Interviewer: The target is a bacterial ABM domain-containing protein: MTIHLRLRVAAARRDEFLAFLRDAVPFYERPGGIRVRLLRDERDPETYIEVIEYASRDAYERDQQRVEHDLEMRARLQRWRALLEGPPVVEVYAEDERSVQPVVEGKS

The starting nanobody, numbered sequentially, is: QVQLVESGGGLVQPGRSLRLSCAASGYGLSIIQWAWYRQAPGKQRELVASILYSFIPFYADSVKGRFTISRDNGKNTVYLQMNSLKPEDTAVYYCNVNSRPYWGQGTQVTVSS

Co-folded model of the target and the binder:
Amino acid sequence: MTIHLRLRVAAARRDEFLAFLRDAVPFYERPGGIRVRLLRDERDPETYIEVIEYASRDAYERDQQRVEHDLEMRARLQRWRALLEGPPVVEVYAEDERSVQPVVEGKS
Amino acid sequence: QVQLVESGGGLVQPGRSLRLSCAASGYGLSIIQWAWYRQAPGKQRELVASILYSFIPFYADSVKGRFTISRDNGKNTVYLQMNSLKPEDTAVYYCNVNSRPYWGQGTQVTVSS
């Protein structure tokens, strides 16, 4: 399961945002089964995608419990929010179980 | 496919409150972000509020301090508590899941004396 969070961060806040993530990502990944990457748009330096990959549905559900109950996680997420210019655009992906077989078009 | 059902709209006087609900159903659904949008006649649909799975909310400036978004992950439901309603809040309100271009019928909110 993969989440894309498309974010906007003002140019003046870029260094603060990157420093925040360098400190926060190891904390996000600590339970295992979670990998976080940051992509920047090559043509718009204020646009980023935070890519969050969960190894399993269980890893995602455990992370949701942390988000709800862990005070340090909540504090970090509040700091994250304060760095953003508005809400993220969200996309959610899963591996397609049926993608492994090529489709053969009908020929007689 | 995700099914979205909005409810809780109505006709109220200025200064009163309404609480909107939206329920989602669909197999394998992971709801990372709920959002409420509204559309008044002759205007474009606009974001009112959103809430991430982390319970981090975002609000349009026009509703900040008056509206509260919340989510119940166990029920796949989002709520919008609308206090101190103004005539300018009159619109059809739509919920949205994960920034997708899927919309329900919406629920009409009319604020009029």

Designer: All structures and shifts in binding here are computed predictions, unconfirmed by measurement.

Interviewer: The first design is p.Ile32Tyr + p.Ser54Lys + p.Asn98Gln, one change per binding loop (CDR). On the target, Ile32 contacts Ile3, Tyr60, Val90 and Val92, Ser54 grazes Val67 and Leu77, and Asn98 meets Val90 and Val92. Would this disrupt binding?

Designer: Yes, predicted binding weakens. Lys54 forms a salt bridge with target Glu68, but Tyr32 loses target Ile3 and Val90, and Gln98 only brushes Val90. Lost hydrophobic packing may outweigh the bridge.

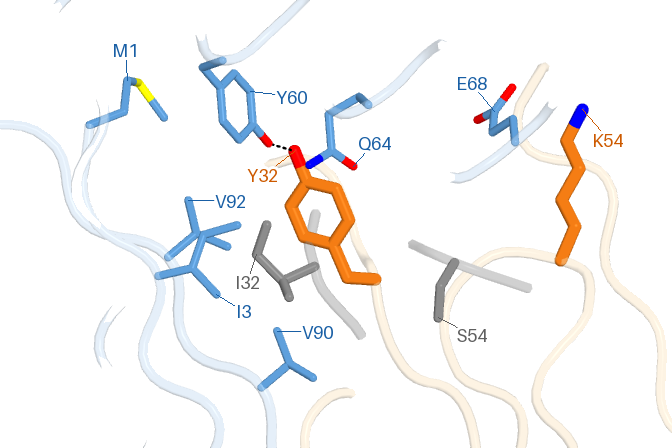
Changes p.Ile32Tyr + p.Ser54Lys near target Tyr60, Glu68 and Val90, with old side chains gray, new ones orange and target residues blue. Only one of the repeated predictions is pictured each time, with dashes for its possible hydrogen bonds; some don't hold up in repeat predictions, and the text doesn't count them.

Interviewer: In CDR1, Ser30 touches target Met1 and hydrogen-bonds to Arg57; in CDR3, Ser99 bonds to target Val90's backbone. Would p.Ser30Thr + p.Ser99Asn compromise the hold?

Designer: Unlikely; the modelled hold tightens, making this the template. Thr30 keeps both contacts and adds target Tyr60, while Asn99 merely skims Val89 and Val90. Threonine's extra methyl may help, though neither change is isolated.

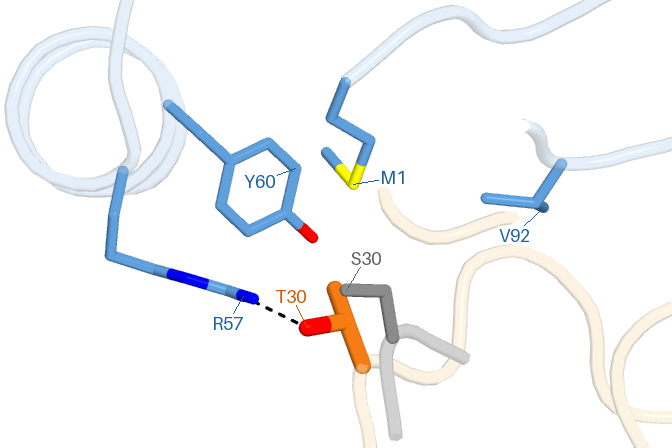
Change p.Ser30Thr near target Met1, Arg57 and Tyr60.

Interviewer: Ser50 in CDR2 grazes target Pro87. Is p.Ser50Tyr a help, a hindrance or neither?

Designer: A large predicted hindrance. Tyr50 contacts target Pro87 and Pro88 and bonds to Pro88's backbone, but binder Gln33 loses its own bond there, and binder Ile32 and Leu47 lose packing. The ring probably crowds its neighbours.

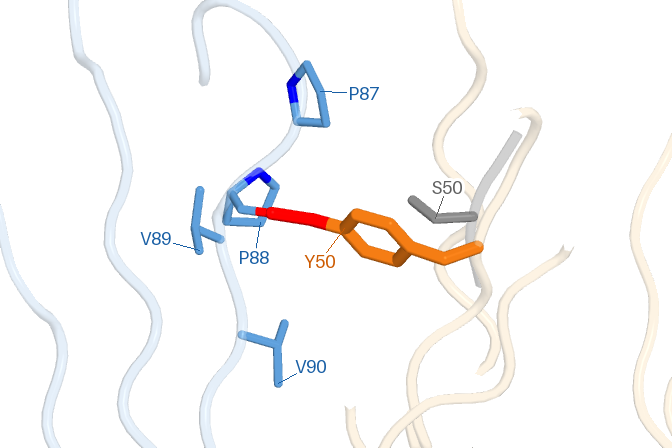
Change p.Ser50Tyr near target Pro87 and Pro88.

Interviewer: Phe55 in CDR2 rests against target Glu68. Would p.Phe55Ala disrupt binding?

Designer: Yes, computed binding suffers. Ala55 has no stable contact, and binder Ser54 loses target Leu77. A methyl seems too short to reach the target's helices.

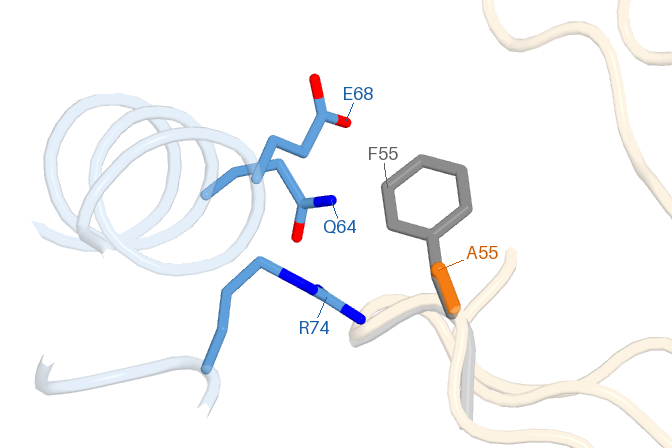
Change p.Phe55Ala near target Glu68 and Arg74.

Interviewer: Phe58 in CDR2 lies against target Arg81, Leu84, Gly86, Pro87 and Pro88. Would p.Phe58Trp loosen the hold?

Designer: Unlikely; it is predicted to tighten, and this becomes the template. Trp58 retains only Gly86 and Pro87, although binder Tyr53 gains target Val67 and Leu77, and Ser54 bonds to target Glu68. A broader ring may suit that target loop, but the contacts don't clearly explain the gain.

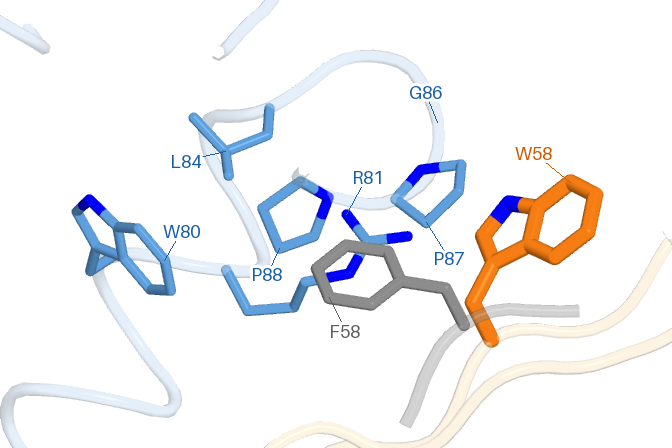
Change p.Phe58Trp near target Arg81, Gly86 and Pro87.

Interviewer: Tyr53 in CDR2 touches target Gln64, Val67 and Leu77. What is your verdict on p.Tyr53Ala?

Designer: Neither help nor hindrance in the prediction, so the template stays. Ala53's backbone bonds to Gln64, and binder Ile32 and Leu52 regain packing, perhaps compensating for the missing ring.

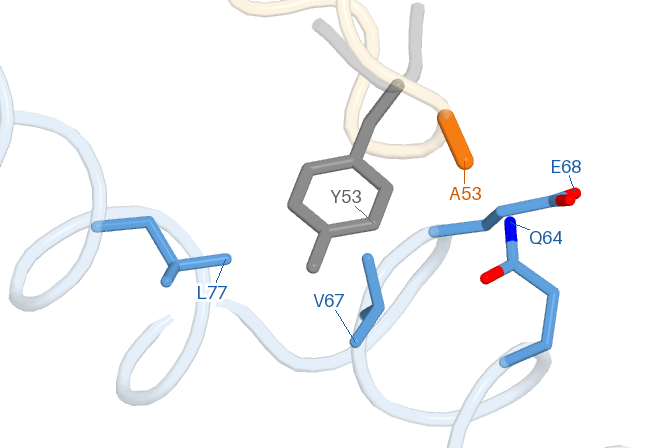
Change p.Tyr53Ala near target Gln64, Val67 and Leu77.

Interviewer: Thr30 now contacts target Arg57, Tyr60 and Val92; Ser54 bonds to target Glu68; Phe55 covers target Val67, Arg74, Leu77 and Gln78. Would p.Thr30Ser + p.Ser54Val + p.Phe55Trp disrupt binding?

Designer: Yes, weaker binding is expected. Ser30 loses Val92, and Val54 trades the hydrogen bonds for packing, while Trp55 keeps similar partners. Those losses may contribute, but the changes cannot be separated.

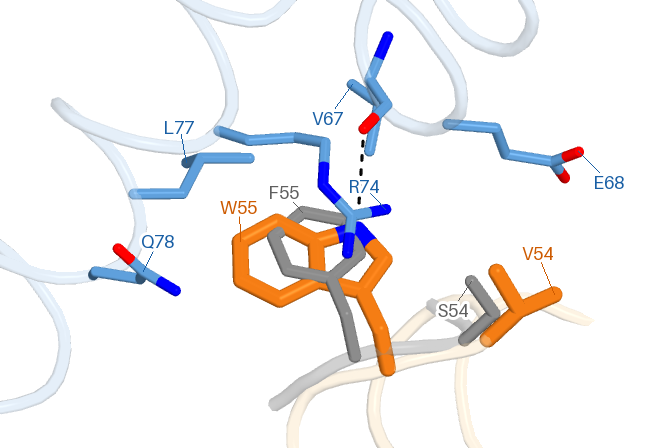
Changes p.Ser54Val + p.Phe55Trp near target Glu68, Arg74 and Leu77.

Interviewer: Gln33 in CDR1 bonds to the target backbone at Pro88 and Val90. In CDR2, Ile56 touches target Leu77 and Arg81, and Pro57 brushes Arg81. Would p.Gln33Lys + p.Ile56Leu + p.Pro57Thr compromise the hold?

Designer: Unlikely; the computed hold strengthens, and all three enter the template. Lys33 keeps the Pro88 bond, Leu56 adds target Gln78 and Trp80, and Thr57's backbone bonds to Arg81. Leucine's shape and a freer backbone may seat CDR2 better against the helix, though no single change can be credited.

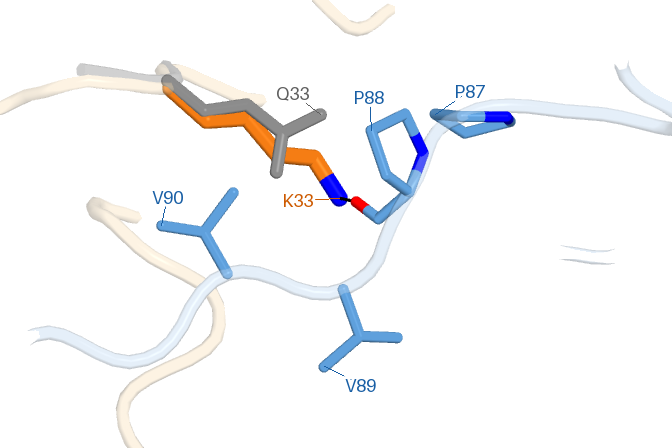
Change p.Gln33Lys near target Pro88 and Val90.

Interviewer: Asn99 now touches target Val89 and bonds to Val90's backbone. Does p.Asn99Lys help, hinder or neither?

Designer: It hinders predicted binding. Lys99 keeps both partners and adds target Glu91, but sits near target Arg6, while binder Thr57 loses its Arg81 bond. Repulsion between positive charges is a plausible cause.

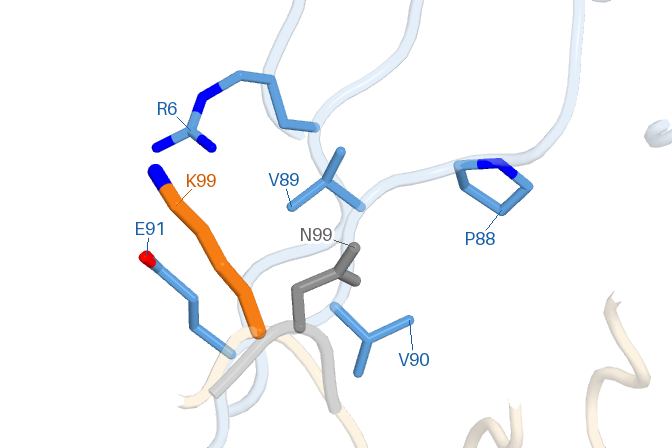
Change p.Asn99Lys near target Arg6, Val89 and Glu91.

Interviewer: Ser54 hydrogen-bonds to target Glu68, and Asn99 to target Val90. Would p.Ser54Arg + p.Asn99Leu disrupt binding?

Designer: Yes, severely, according to the prediction. Arg54 makes a salt bridge with Glu68, and Leu99 touches target Val89 but loses the Val90 bond. Leucine's side chain cannot hydrogen-bond, and arginine may be too bulky; either could matter.

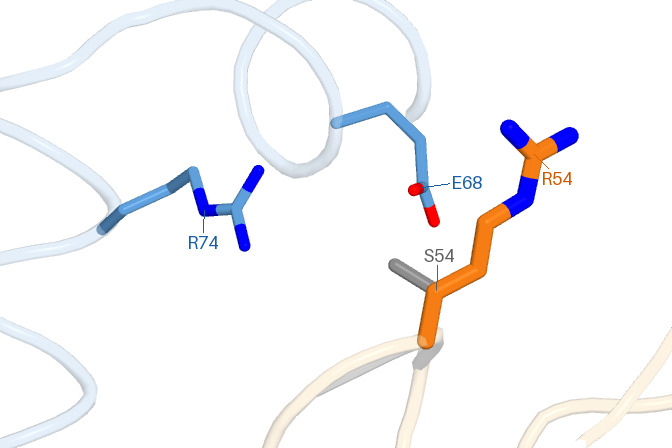
Change p.Ser54Arg near target Glu68 and Arg74.

Interviewer: Leu52 in CDR2 nestles against target Trp80 and Pro88, with Asn99 along target Val89 and Val90. Would p.Leu52Glu + p.Asn99Ile compromise the hold?

Designer: Yes, the predicted hold is far poorer. No reliable binding arrangement emerges, so new contacts are unknown. Burying a charge against nonpolar rings is probably costly, and Ile99 gives up a polar group.

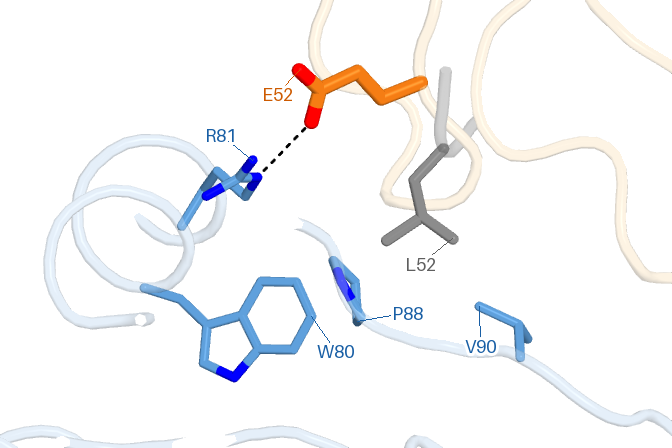
Change p.Leu52Glu near target Trp80 and Pro88.

Interviewer: Leu29 in CDR1 skims target Arg57, Ser54 bonds to target Glu68, and Leu56 contacts target Leu77, Gln78, Trp80 and Arg81. Your verdict on p.Leu29Val + p.Ser54Gly + p.Leu56Gly?

Designer: A major computed hindrance, and the binder cannot be placed with confidence. The glycines may leave CDR2 too flexible while removing leucine's packing.

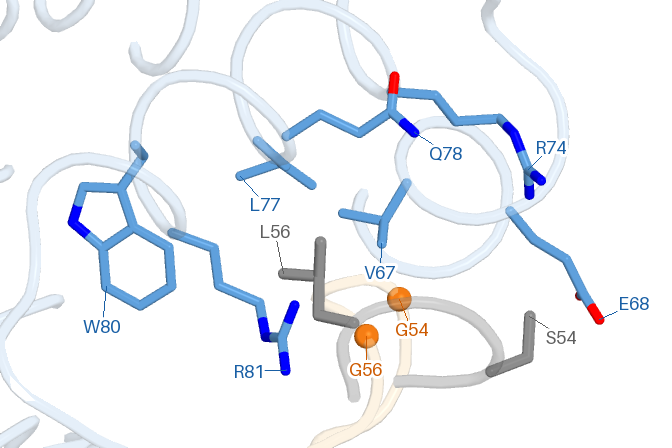
Changes p.Ser54Gly + p.Leu56Gly near target Glu68, Leu77 and Trp80.

Interviewer: Ile31 in CDR1 grazes target Tyr60; Tyr53 meets target Gln64, Val67 and Leu77; Asn99 meets target Val89 and Val90. Would p.Ile31Ser + p.Tyr53Asp + p.Asn99Asp disrupt binding?

Designer: No, modelled binding looks undisturbed, and the template stays. Ser31 has no lasting contact, Asp53 bonds to Gln64 and touches Val67, and Asp99 preserves asparagine's contacts, probably through its similar shape. Binder Ser54 loses its bonds to target Glu68, suggesting they are dispensable.

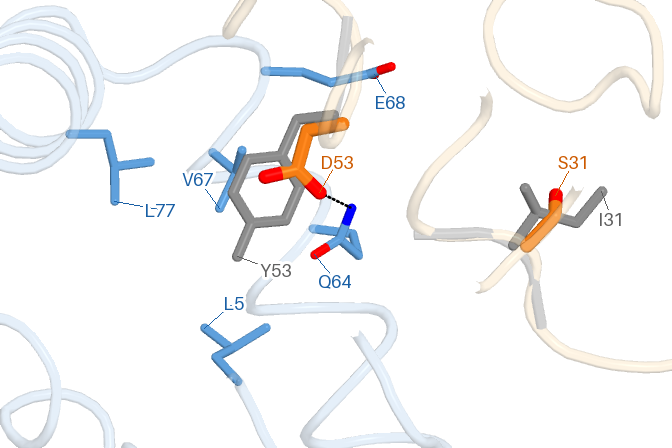
Changes p.Ile31Ser + p.Tyr53Asp near target Gln64 and Val67.

Interviewer: Ile32 rests on target Ile3 and Val90, Leu52 on target Trp80 and Pro88, and Phe55 on the helices around target Leu77. Would p.Ile32Lys + p.Leu52Trp + p.Phe55Val loosen the hold?

Designer: Yes, a sharp loss is predicted, with no trustworthy structure to explain it. Added charge at 32, added bulk at 52 and shorter reach at 55 could each spoil hydrophobic packing.

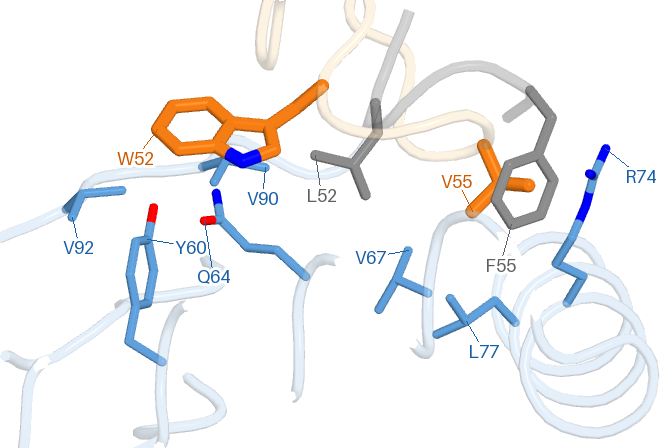
Changes p.Leu52Trp + p.Phe55Val near target Val67, Leu77 and Val90.

Interviewer: Thr30 bonds to target Arg57, Leu56 lies along the target helix from Leu77 to Arg81, and Asn98 in CDR3 touches target Val90. Is p.Thr30Ile + p.Leu56Trp + p.Asn98Leu a help, a hindrance or neither?

Designer: A large hindrance is expected. Ile30 touches Arg57 without the hydrogen bond, and Leu98 adds target Val92. Trp56 leaves target Leu77 and Gln78 for Leu84, Pro87 and Pro88, possibly crowding binder Trp58, which loses its bond to target Gly86.

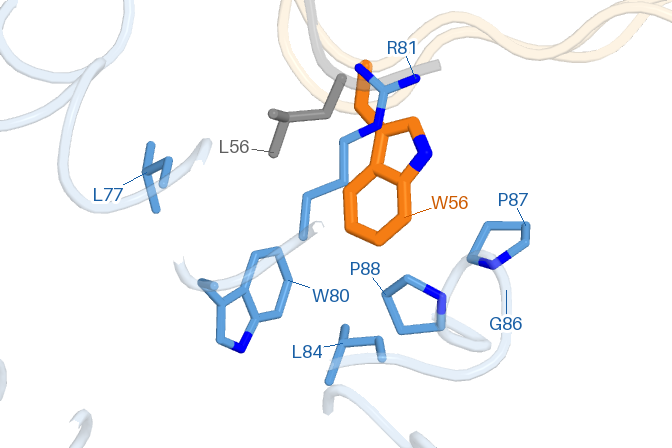
Change p.Leu56Trp near target Trp80, Arg81 and Leu84.

Interviewer: Ile32 contacts target Ile3 and Val90, Phe55 spans target Val67, Arg74, Leu77 and Gln78, and Asn99 bonds to target Val90. Would p.Ile32Asp + p.Phe55Val + p.Asn99Arg disrupt binding?

Designer: Yes, computed binding falls steeply. Asp32 bonds to target Tyr60 and Gln64 instead, Val55 retains only Arg74, and Arg99 loses the Val90 bond. New polar contacts apparently cannot replace what is lost.

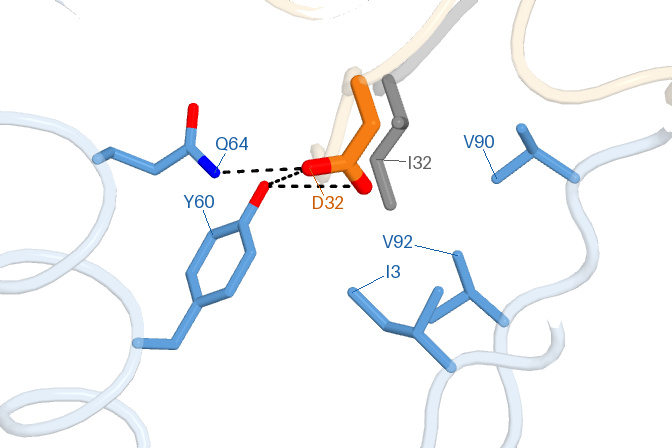
Change p.Ile32Asp near target Ile3, Tyr60 and Gln64.

Interviewer: Which design comes out best?

Designer: The one carrying p.Ser30Thr + p.Gln33Lys + p.Ile56Leu + p.Pro57Thr + p.Phe58Trp + p.Ser99Asn, predicted to bind far better than the start: QVQLVESGGGLVQPGRSLRLSCAASGYGLTIIKWAWYRQAPGKQRELVASILYSFLTWYADSVKGRFTISRDNGKNTVYLQMNSLKPEDTAVYYCNVNNRPYWGQGTQVTVSS

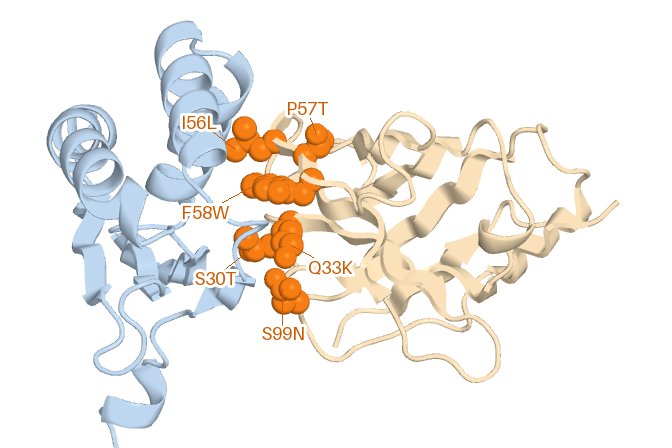
The final complex, with the target pale blue, the binder pale orange and changed side chains as orange spheres.

Interviewer: What does this target want from a binder?

Designer: The predictions favor closely fitting hydrophobic side chains in CDR2: Leu52 and Leu56 against target Trp80, Phe55 across the helices, and Trp58 over the loop at target Gly86 and Pro87. Against the target's strands they favor nonpolar Ile32 and a short polar residue at 99. Around that packing, binder Thr30, Lys33 and Thr57 hydrogen-bond to target Arg57, Pro88 and Arg81, respectively. Position 53 is forgiving.

They disfavor a bulky ring at 50, a truncated side chain at 55 and positive charge at 99, near target Arg6. Less certainly, because the changes come in groups, they disfavor charge at 32 or 52, tryptophan at 52 or 56, glycines in CDR2, and replacing the small Ser54, even when that creates a salt bridge.